# Editing a nanobody against a TPM domain-containing protein

The target is a TPM domain-containing protein from Gammaproteobacteria.

Target sequence: GEQQPGALEAKSGAQLAVLLVPTTGDDSIEEYAVRTFEKWKLGQKKVDDGVLLLVAKNDRTLRIEVGYGLEEAITDVQAGRIISEQITPQFRQGYFYGGIQAGVDSLVQLIDAEKNPD

Starting nanobody, numbered sequentially like the target: QVQLQESGGGLVQAGGSLRLSCAASGSTIENYNVGWYRQAPGKLRELVAAIYVIAPDEYADSVKGRFTISRDNAKNTVYLQMNSLKAEDTAVYYCNAKDAITGSTENYWGQGTQVTVSS

In silico complex, binder last:
Amino acid sequence: GEQQPGALEAKSGAQLAVLLVPTTGDDSIEEYAVRTFEKWKLGQKKVDDGVLLLVAKNDRTLRIEVGYGLEEAITDVQAGRIISEQITPQFRQGYFYGGIQAGVDSLVQLIDAEKNPD
Amino acid sequence: QVQLQESGGGLVQAGGSLRLSCAASGSTIENYNVGWYRQAPGKLRELVAAIYVIAPDEYADSVKGRFTISRDNAKNTVYLQMNSLKAEDTAVYYCNAKDAITGSTENYWGQGTQVTVSS
């Protein structure tokens, strides 16, 4: 199985991490994402500006977990659109890391827009 | 809160075809991984085919090239087209849906539809 999950610092100064696991086991992907978010202390303490892209490859599940400080910049609707428009098409063709990169690029773009509105 | 209803089973001669339908209600299943499973008497339930949100479609080796899974989001329905049917395809076929995105761990199952292939 996959044993080397990774985390990324955000390119824009916000904390963006990507974690690939084989499975979340008995936990929902949401529960796993929240615990990872807290364990890794994503985002700055007072701002809570972290984002986690979590993929459970063997479960075929994916979650974008957004810290409270970025909820206005990355809404549930926008996260859903990133998944359906950027990630899913690549994944369904078998381009796993391409889908991850497209998702990361889209998230970084939203984070950058929040920091630099014009 | 998702309810699944299978249909399209029946008796068919070997070499024939059937199309199974899994109609969902209560919520749209666009963001769900949907699988067709089958269980013959005295055997374990096994995956036949799955259509995933974030992965390519999957097929059991025993049905590759003969079965095709597809999704119609407008009708909130997943189909299993079964061609070149064999006696060993005889089973109750079940539809399963599991949310791929929002984190629910609930597996939703239909009641099943019988497929019987006569030789």

All structures and all rises or falls in binding described here are computed predictions, and none has been checked by experiment.

## CDR2 and CDR3 along the target's strand

Q: What happens when the binder takes I54T in CDR2 and T102S in CDR3?

A: Computed binding goes up, and this mutant becomes the working design. Ile54 lies against the target's Arg60, Thr61, Leu62 and Phe91. Threonine keeps touching Leu62 and Phe91 and adds a hydrogen bond to the Arg60 backbone. Thr102 only grazes the target's Glu30 and Arg63, whereas Ser102 makes a backbone hydrogen bond to Arg63. Either new bond could contribute.

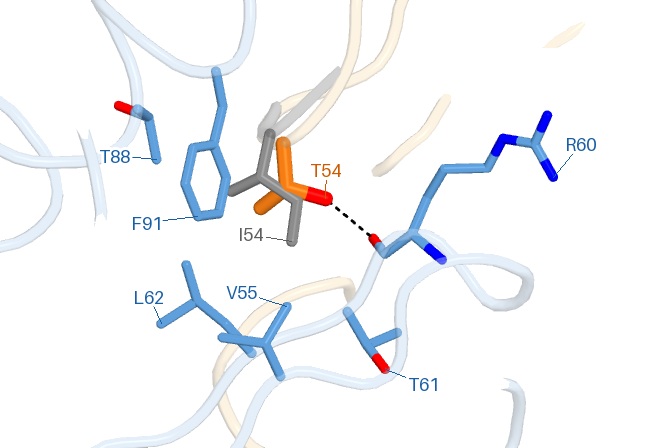
I54T near the target's Arg60, Leu62 and Phe91, with the old side chain gray, the new one orange and target residues blue. In every panel, a dashed line is a polar contact in that particular model; the text goes by what most predictions agree on, which may be fewer bonds.

Q: How does the working design respond to P56M in CDR2 with I101L in CDR3?

A: It is expected to become a much weaker binder, and the mutant cannot be placed reliably on the target. Pro56 normally rests on the target's Arg92 and Gly94, and Ile101 on Leu62 and Ile83. Losing proline's rigidity or moving the branch point of side chain 101 could each spoil the fit.

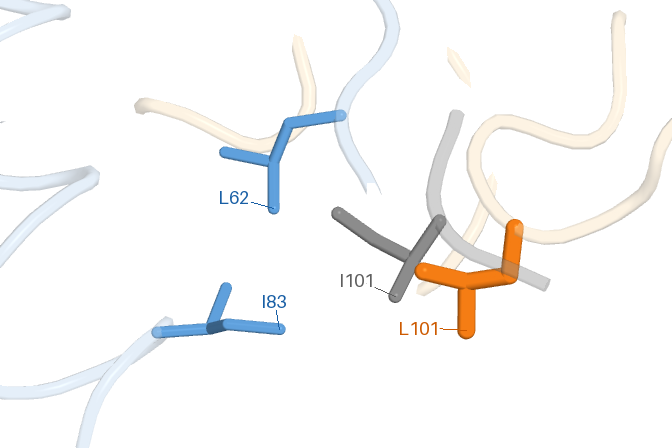
I101L beside the target's Leu62 and Ile83, with the mutant laid onto the earlier pose.

Q: What about V53L in CDR2 together with A100I in CDR3?

A: The pair is predicted to destabilize the complex greatly, leaving no trustworthy binding mode. The binder's Val53 touches the target's Thr88, while Ala100 is hydrogen bonded to Leu62, backbone to backbone. Both edits add bulk, so crowding is plausible, though this mutant cannot show where.

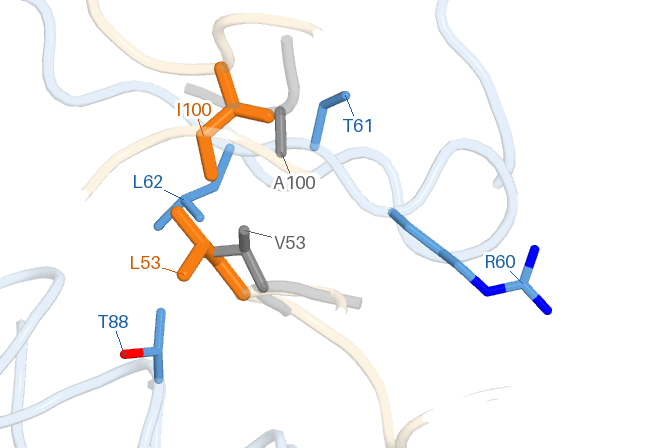
A100I and V53L with the target's Arg60, Thr61, Leu62 and Thr88.

Q: And the neighbouring CDR2 edits V53A and T54K?

A: This mutant scores far below the working design, and its position on the target is uncertain. Alanine trims the side chain that meets the target's Thr88. Lysine removes the hydroxyl of Thr54 and brings a long, positive side chain toward the target's Arg60, Leu62 and Phe91. Either change may be responsible.

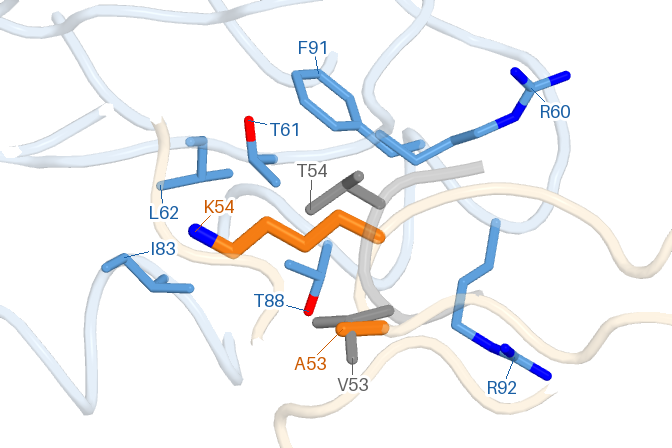
T54K and V53A, laid onto the earlier pose, among target residues including Arg60, Leu62, Thr88 and Phe91.

## CDR3 beside Leu62 and Ile83

Q: What does I101V do?

A: The mutant is predicted to bind more tightly, so Val101 enters the working design. Isoleucine touches the target's Leu62 and Ile83, while the shorter valine keeps only Ile83. The salt bridge from the binder's Glu58 to the target's Arg60 also drops out of this model. These losses do not explain the gain, although a smaller side chain might let the loop settle more easily.

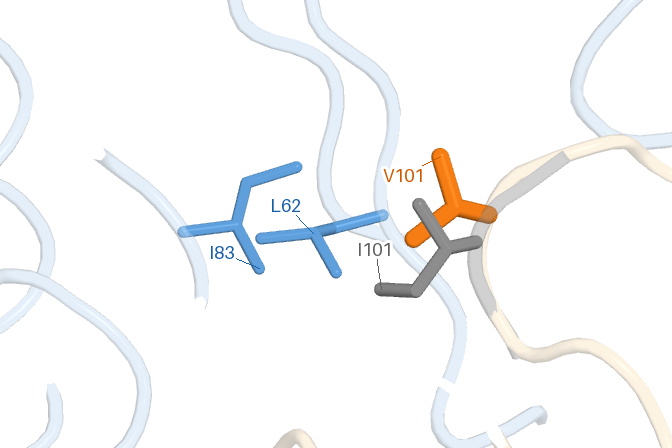
I101V next to the target's Leu62 and Ile83.

Q: How does A100I fare by itself?

A: Computed binding goes down sharply, and no dependable complex emerges. This edit is therefore damaging even without V53L. The backbone bond between Ala100 and the target's Leu62 needs the chains close together, and a branched side chain probably obstructs that approach.

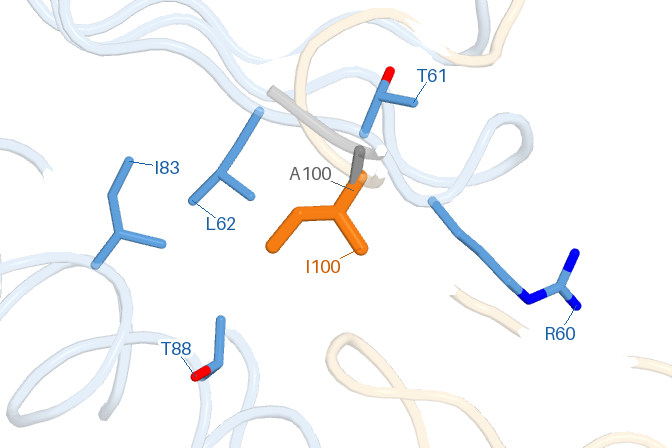
A100I near the target's Arg60, Thr61, Leu62 and Ile83.

## The loops between strand and helix

Q: What follows from I51W in CDR2?

A: Tryptophan is predicted to stabilize the complex and is carried forward. Ile51 touches the target's Arg92, and the larger ring reaches both Arg92 and Thr88 in the same helix. This model also gains a backbone hydrogen bond from the binder's Tyr52 to Arg92 and contact between Val53 and Thr88. A broad aromatic face suits arginine's flat, charged end, which may help seat CDR2 against the helix.

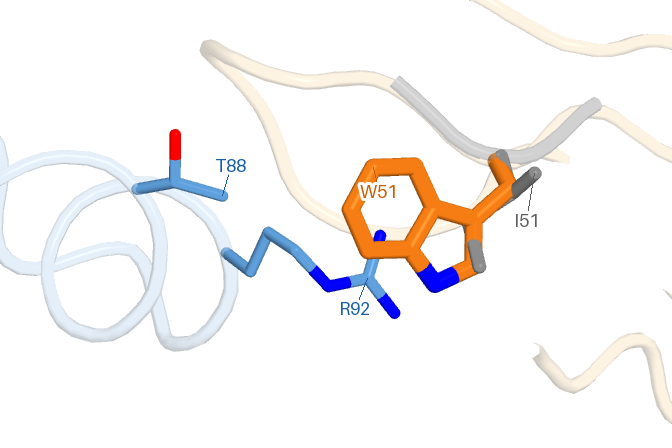
I51W with the target's Thr88 and Arg92.

Q: What if T54I restores the original isoleucine while G103S changes CDR3?

A: The mutant scores below the working design and is set aside. Thr54 now touches the target's Arg60, Leu62 and Phe91, and isoleucine adds Thr61. Gly103 only skims the target, whereas serine hydrogen bonds to the target's Glu30. However, the backbone bond from the binder's Ser102 to Arg63 disappears. Replacing a flexible glycine may shift the loop at a cost the new contacts do not repay.

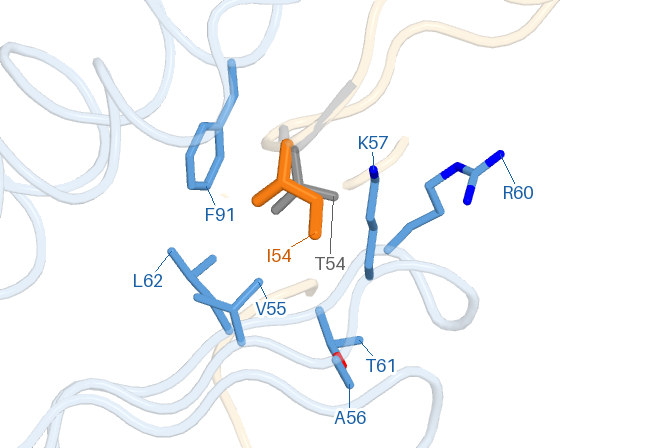
T54I among target residues including Arg60, Thr61, Leu62 and Phe91.

Q: What is the effect of A100V in CDR3?

A: The mutant is predicted to bind far more weakly, with no convincing placement. Valine is smaller than isoleucine but also branches right beside the backbone. The backbone pairing with the target's Leu62 apparently leaves little room beyond alanine's methyl group.

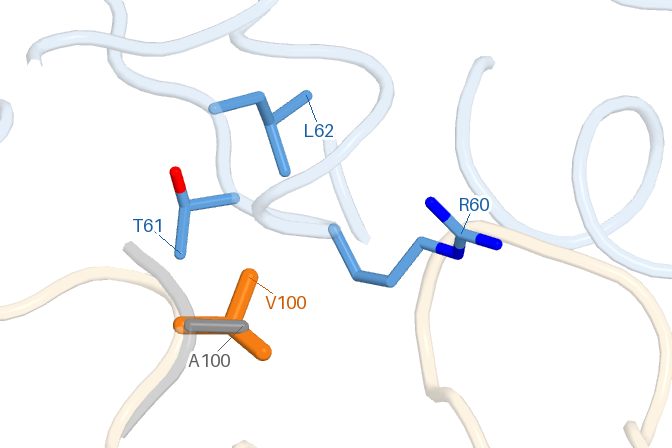
A100V alongside the target's Arg60, Thr61 and Leu62.

Q: Does V53T in CDR2 change anything?

A: Computed binding stays about level, and the working design keeps valine. Val53 both touches the target's Thr88 and bonds to it through its backbone. Threonine, similar in shape but more polar, retains the hydrogen bond and loses the close packing. That suggests the backbone bond matters more here than a fully nonpolar side chain.

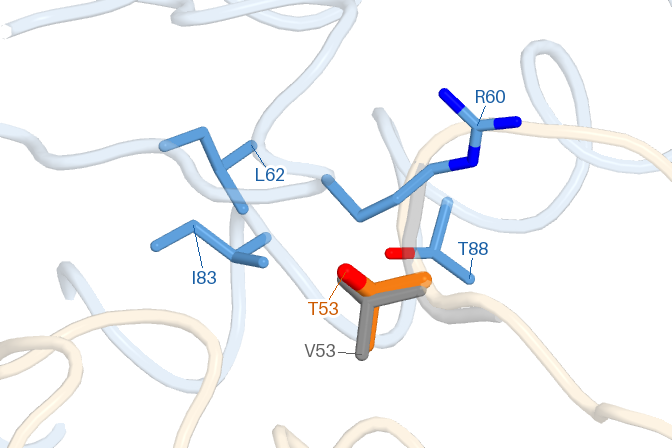
V53T near the target's Leu62, Ile83 and Thr88.

Q: Where does combining A55D in CDR2 with V101W in CDR3 lead?

A: The mutant is expected to be a much weaker binder, and its docking is unresolved. The binder's Ala55 sits against the target's Arg60, and Val101 against Ile83. Aspartate could in principle pair with arginine, but its charge is costly to bury, and tryptophan may overfill the space at 101. Their effects cannot be separated.

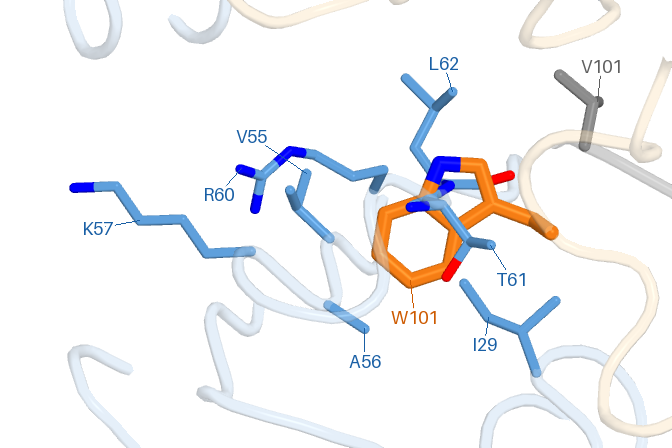
V101W, laid onto the earlier pose, near target residues including Ile29, Arg60, Thr61 and Leu62.

Q: What comes of Y52F in CDR2?

A: The mutant scores above the working design and replaces it. Like tyrosine, phenylalanine lies against the target's Arg60 and makes a backbone hydrogen bond to Arg92, so the hydroxyl seems dispensable. Elsewhere, the binder's Val101 gains a backbone bond to the target's Arg63, while Val53 loses its packing against Thr88. The benefit may come from a small shift in seating, since the contacts at 52 are unchanged.

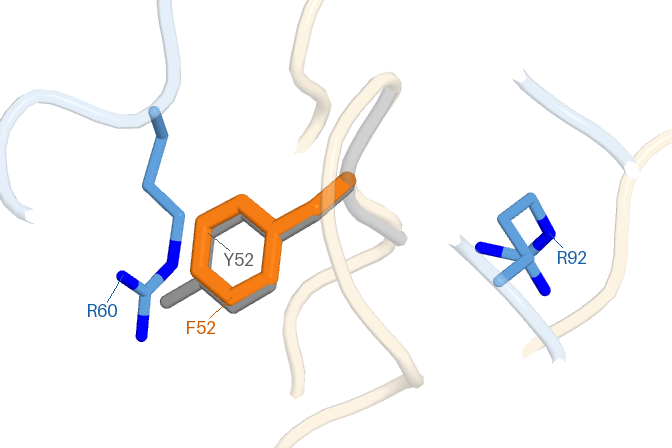
Y52F with the target's Arg60 and Arg92.

## CDR1 and the CDR3 tip

Q: How do the binder edits E30N in CDR1 and S102Y in CDR3 turn out?

A: They are predicted to destabilize the complex severely. The binder's Glu30 touches and hydrogen bonds to the target's Ser84, which the shorter asparagine hardly reaches. Tyr102 leans on the target's Glu30 and Arg63 but lacks serine's backbone bond to Arg63. The binder's Val101 loses its bond to Arg63 too, and Thr54 parts from the target's Thr61. Added ring contact seems a poor exchange for these hydrogen bonds, though either edit could dominate.

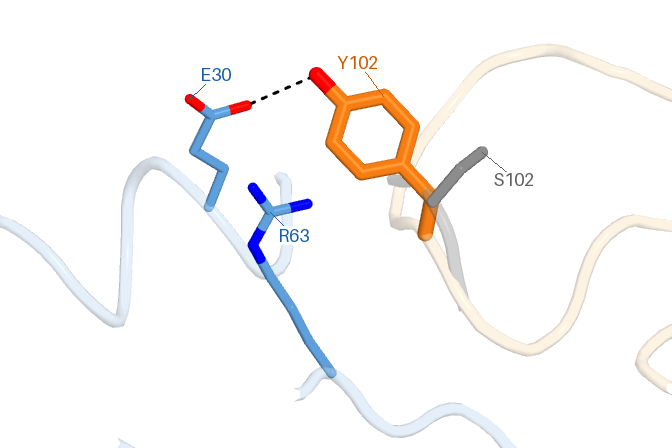
S102Y beside the target's Glu30 and Arg63.

Q: What do A55S in CDR2 and S104N in CDR3 bring?

A: The mutant is expected to be a stronger binder, and both edits join the working design. Ala55 rests against the target's Arg60, whereas serine only brushes Arg60, Phe91 and Arg92. Neither serine nor asparagine at 104 holds a lasting contact with the target. The contacts offer no clear explanation, and neither edit can be credited alone.

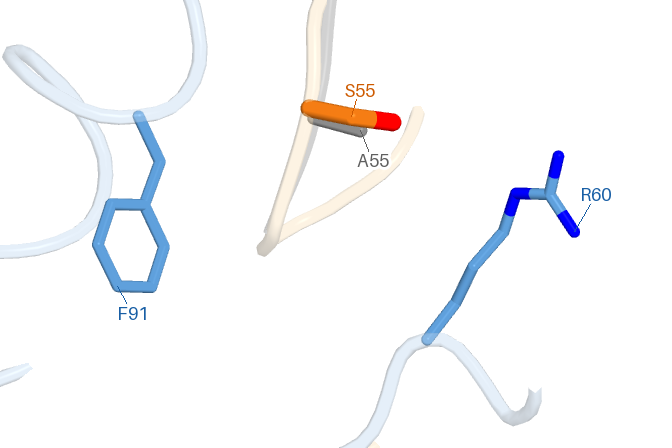
A55S near the target's Arg60 and Phe91.

## Around Arg60, Leu62 and Arg92

Q: What does F52P do to CDR2?

A: It scores about even with the working design, which retains Phe52. Proline still touches the target's Arg60 but loses the backbone hydrogen bond to Arg92. The binder's Ser55 picks up a backbone bond to Arg92, Trp51 gains contact with Thr88 and Val101 with Leu62, while Thr54 leaves Thr61. These adjustments appear to compensate, so an aromatic ring at 52 is not essential in the model.

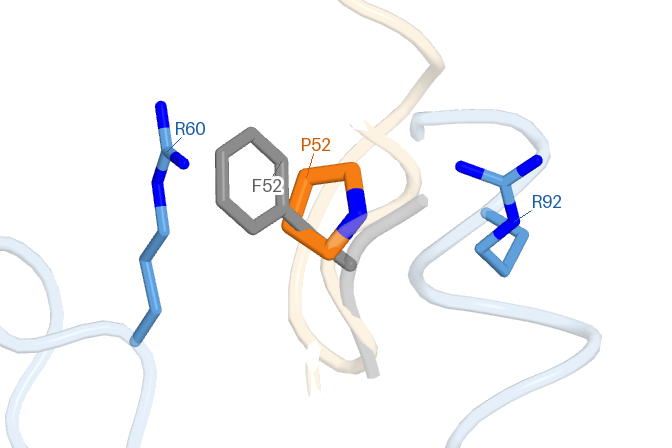
F52P with the target's Arg60 and Arg92.

Q: And V101T in CDR3?

A: The mutant is predicted to bind about as tightly, and valine stays. Threonine preserves the contact with the target's Ile83 and the backbone bond to Arg63, and also touches Leu62. The binder's Gly103 gains a backbone bond to the target's Glu30 as Ser102 loses its bond to Arg63. Compact, branched shape seems to count for more at 101 than polarity.

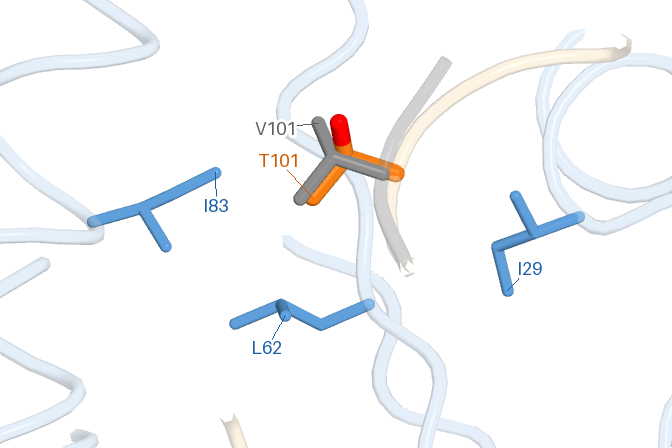
V101T near the target's Ile29, Leu62 and Ile83.

Q: What results from E58W in CDR2 with A100W in CDR3?

A: Computed binding goes down steeply, and the complex has no credible arrangement. Tryptophan at 58 cannot form the glutamate's salt bridge to the target's Arg60. At 100 it puts a large ring where the backbones pair at Leu62. The isoleucine and valine mutants suggest that A100W could be enough, leaving the cost of E58W unknown.

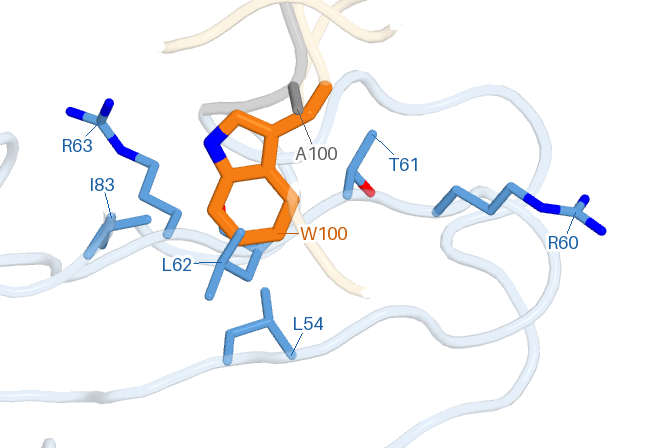
A100W, laid onto the earlier pose, among target residues including Thr61, Leu62, Arg63 and Ile83.

Q: How does S55Y in CDR2 compare?

A: This mutant is predicted to bind much more weakly and finds no reliable position. The binder's Ser55 is only lightly in touch with the target's Arg60, Phe91 and Arg92. Light contact need not mean spare room: alanine and serine are accommodated, but tyrosine is probably too large.

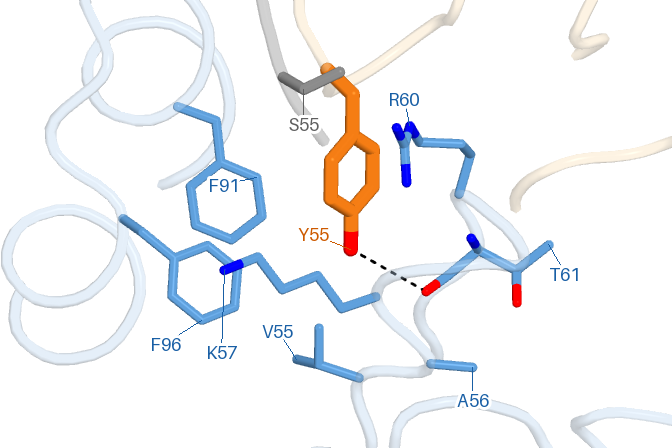
S55Y near target residues including Arg60, Thr61, Phe91 and Phe96.

Q: What does T54I do as a single edit?

A: Computed binding is essentially unchanged, so Thr54 remains. Both side chains meet the target's Arg60, Leu62 and Phe91. Isoleucine trades Thr61 for Lys57, and the binder's Ser55 gains a hydrogen bond to Arg60. This hints that T102S and G103S drove the earlier paired outcomes involving position 54, although the surrounding sequence has since changed.

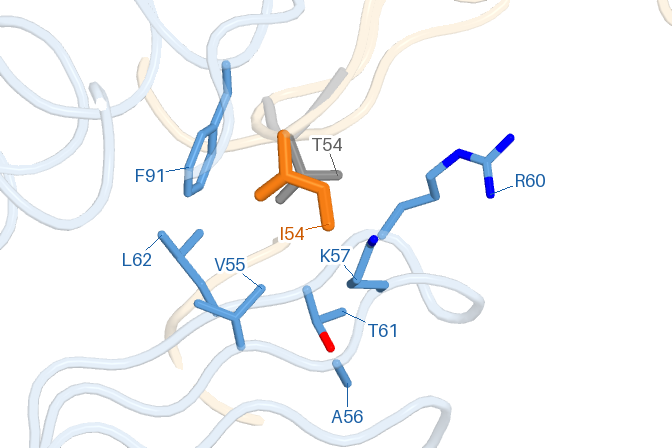
T54I with target residues including Lys57, Arg60, Leu62 and Phe91.

## The whole interface

The best design overall carries I51W, Y52F, I54T, A55S, I101V, T102S and S104N. It is predicted to bind far more tightly than the starting nanobody, and its interface is modelled with confidence.

Final sequence: QVQLQESGGGLVQAGGSLRLSCAASGSTIENYNVGWYRQAPGKLRELVAAWFVTSPDEYADSVKGRFTISRDNAKNTVYLQMNSLKAEDTAVYYCNAKDAVSGNTENYWGQGTQVTVSS

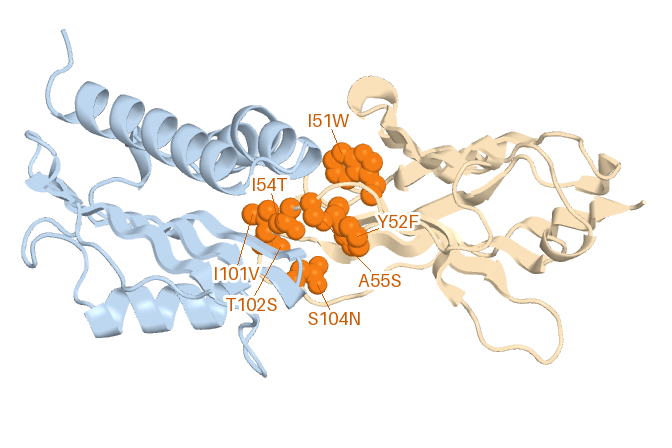
The final complex, with the target pale blue, the binder pale orange and side chains that differ from the start as orange spheres.

The predictions favor a binder that brings CDR3 close to the target's strand, with backbone hydrogen bonds from Ala100 to Leu62 and from Val101 and Ser102 to Arg63. Position 100 should stay as small as alanine. Position 101 suits valine or threonine against the target's Ile83, and serine at 102 with glycine at 103 is the best-supported continuation.

In CDR2, they favor tryptophan at 51 against the target's Arg92, and phenylalanine or proline at 52 against Arg60. Valine or threonine at 53 keeps the backbone bond to Thr88, threonine or isoleucine at 54 covers Leu62 and Phe91, and 55 should be small. The binder's Pro56 rests on Arg92 and Gly94, while Asp57 and Glu58 form salt bridges with Arg92 and Arg60, respectively. In CDR1, Glu30 bonds to the target's Ser84, Asn31 to the Gly80 backbone and Asn33 to the Arg60 backbone. None of these last six binder positions is tested alone, so only the modelled contacts argue for keeping them.

The clearest things to avoid, by these predictions, are branched or bulky residues at 100 and a large ring at 55. Leucine or tryptophan at 101, tyrosine at 102 and lysine at 54 are also suspect, though each appears only alongside another edit.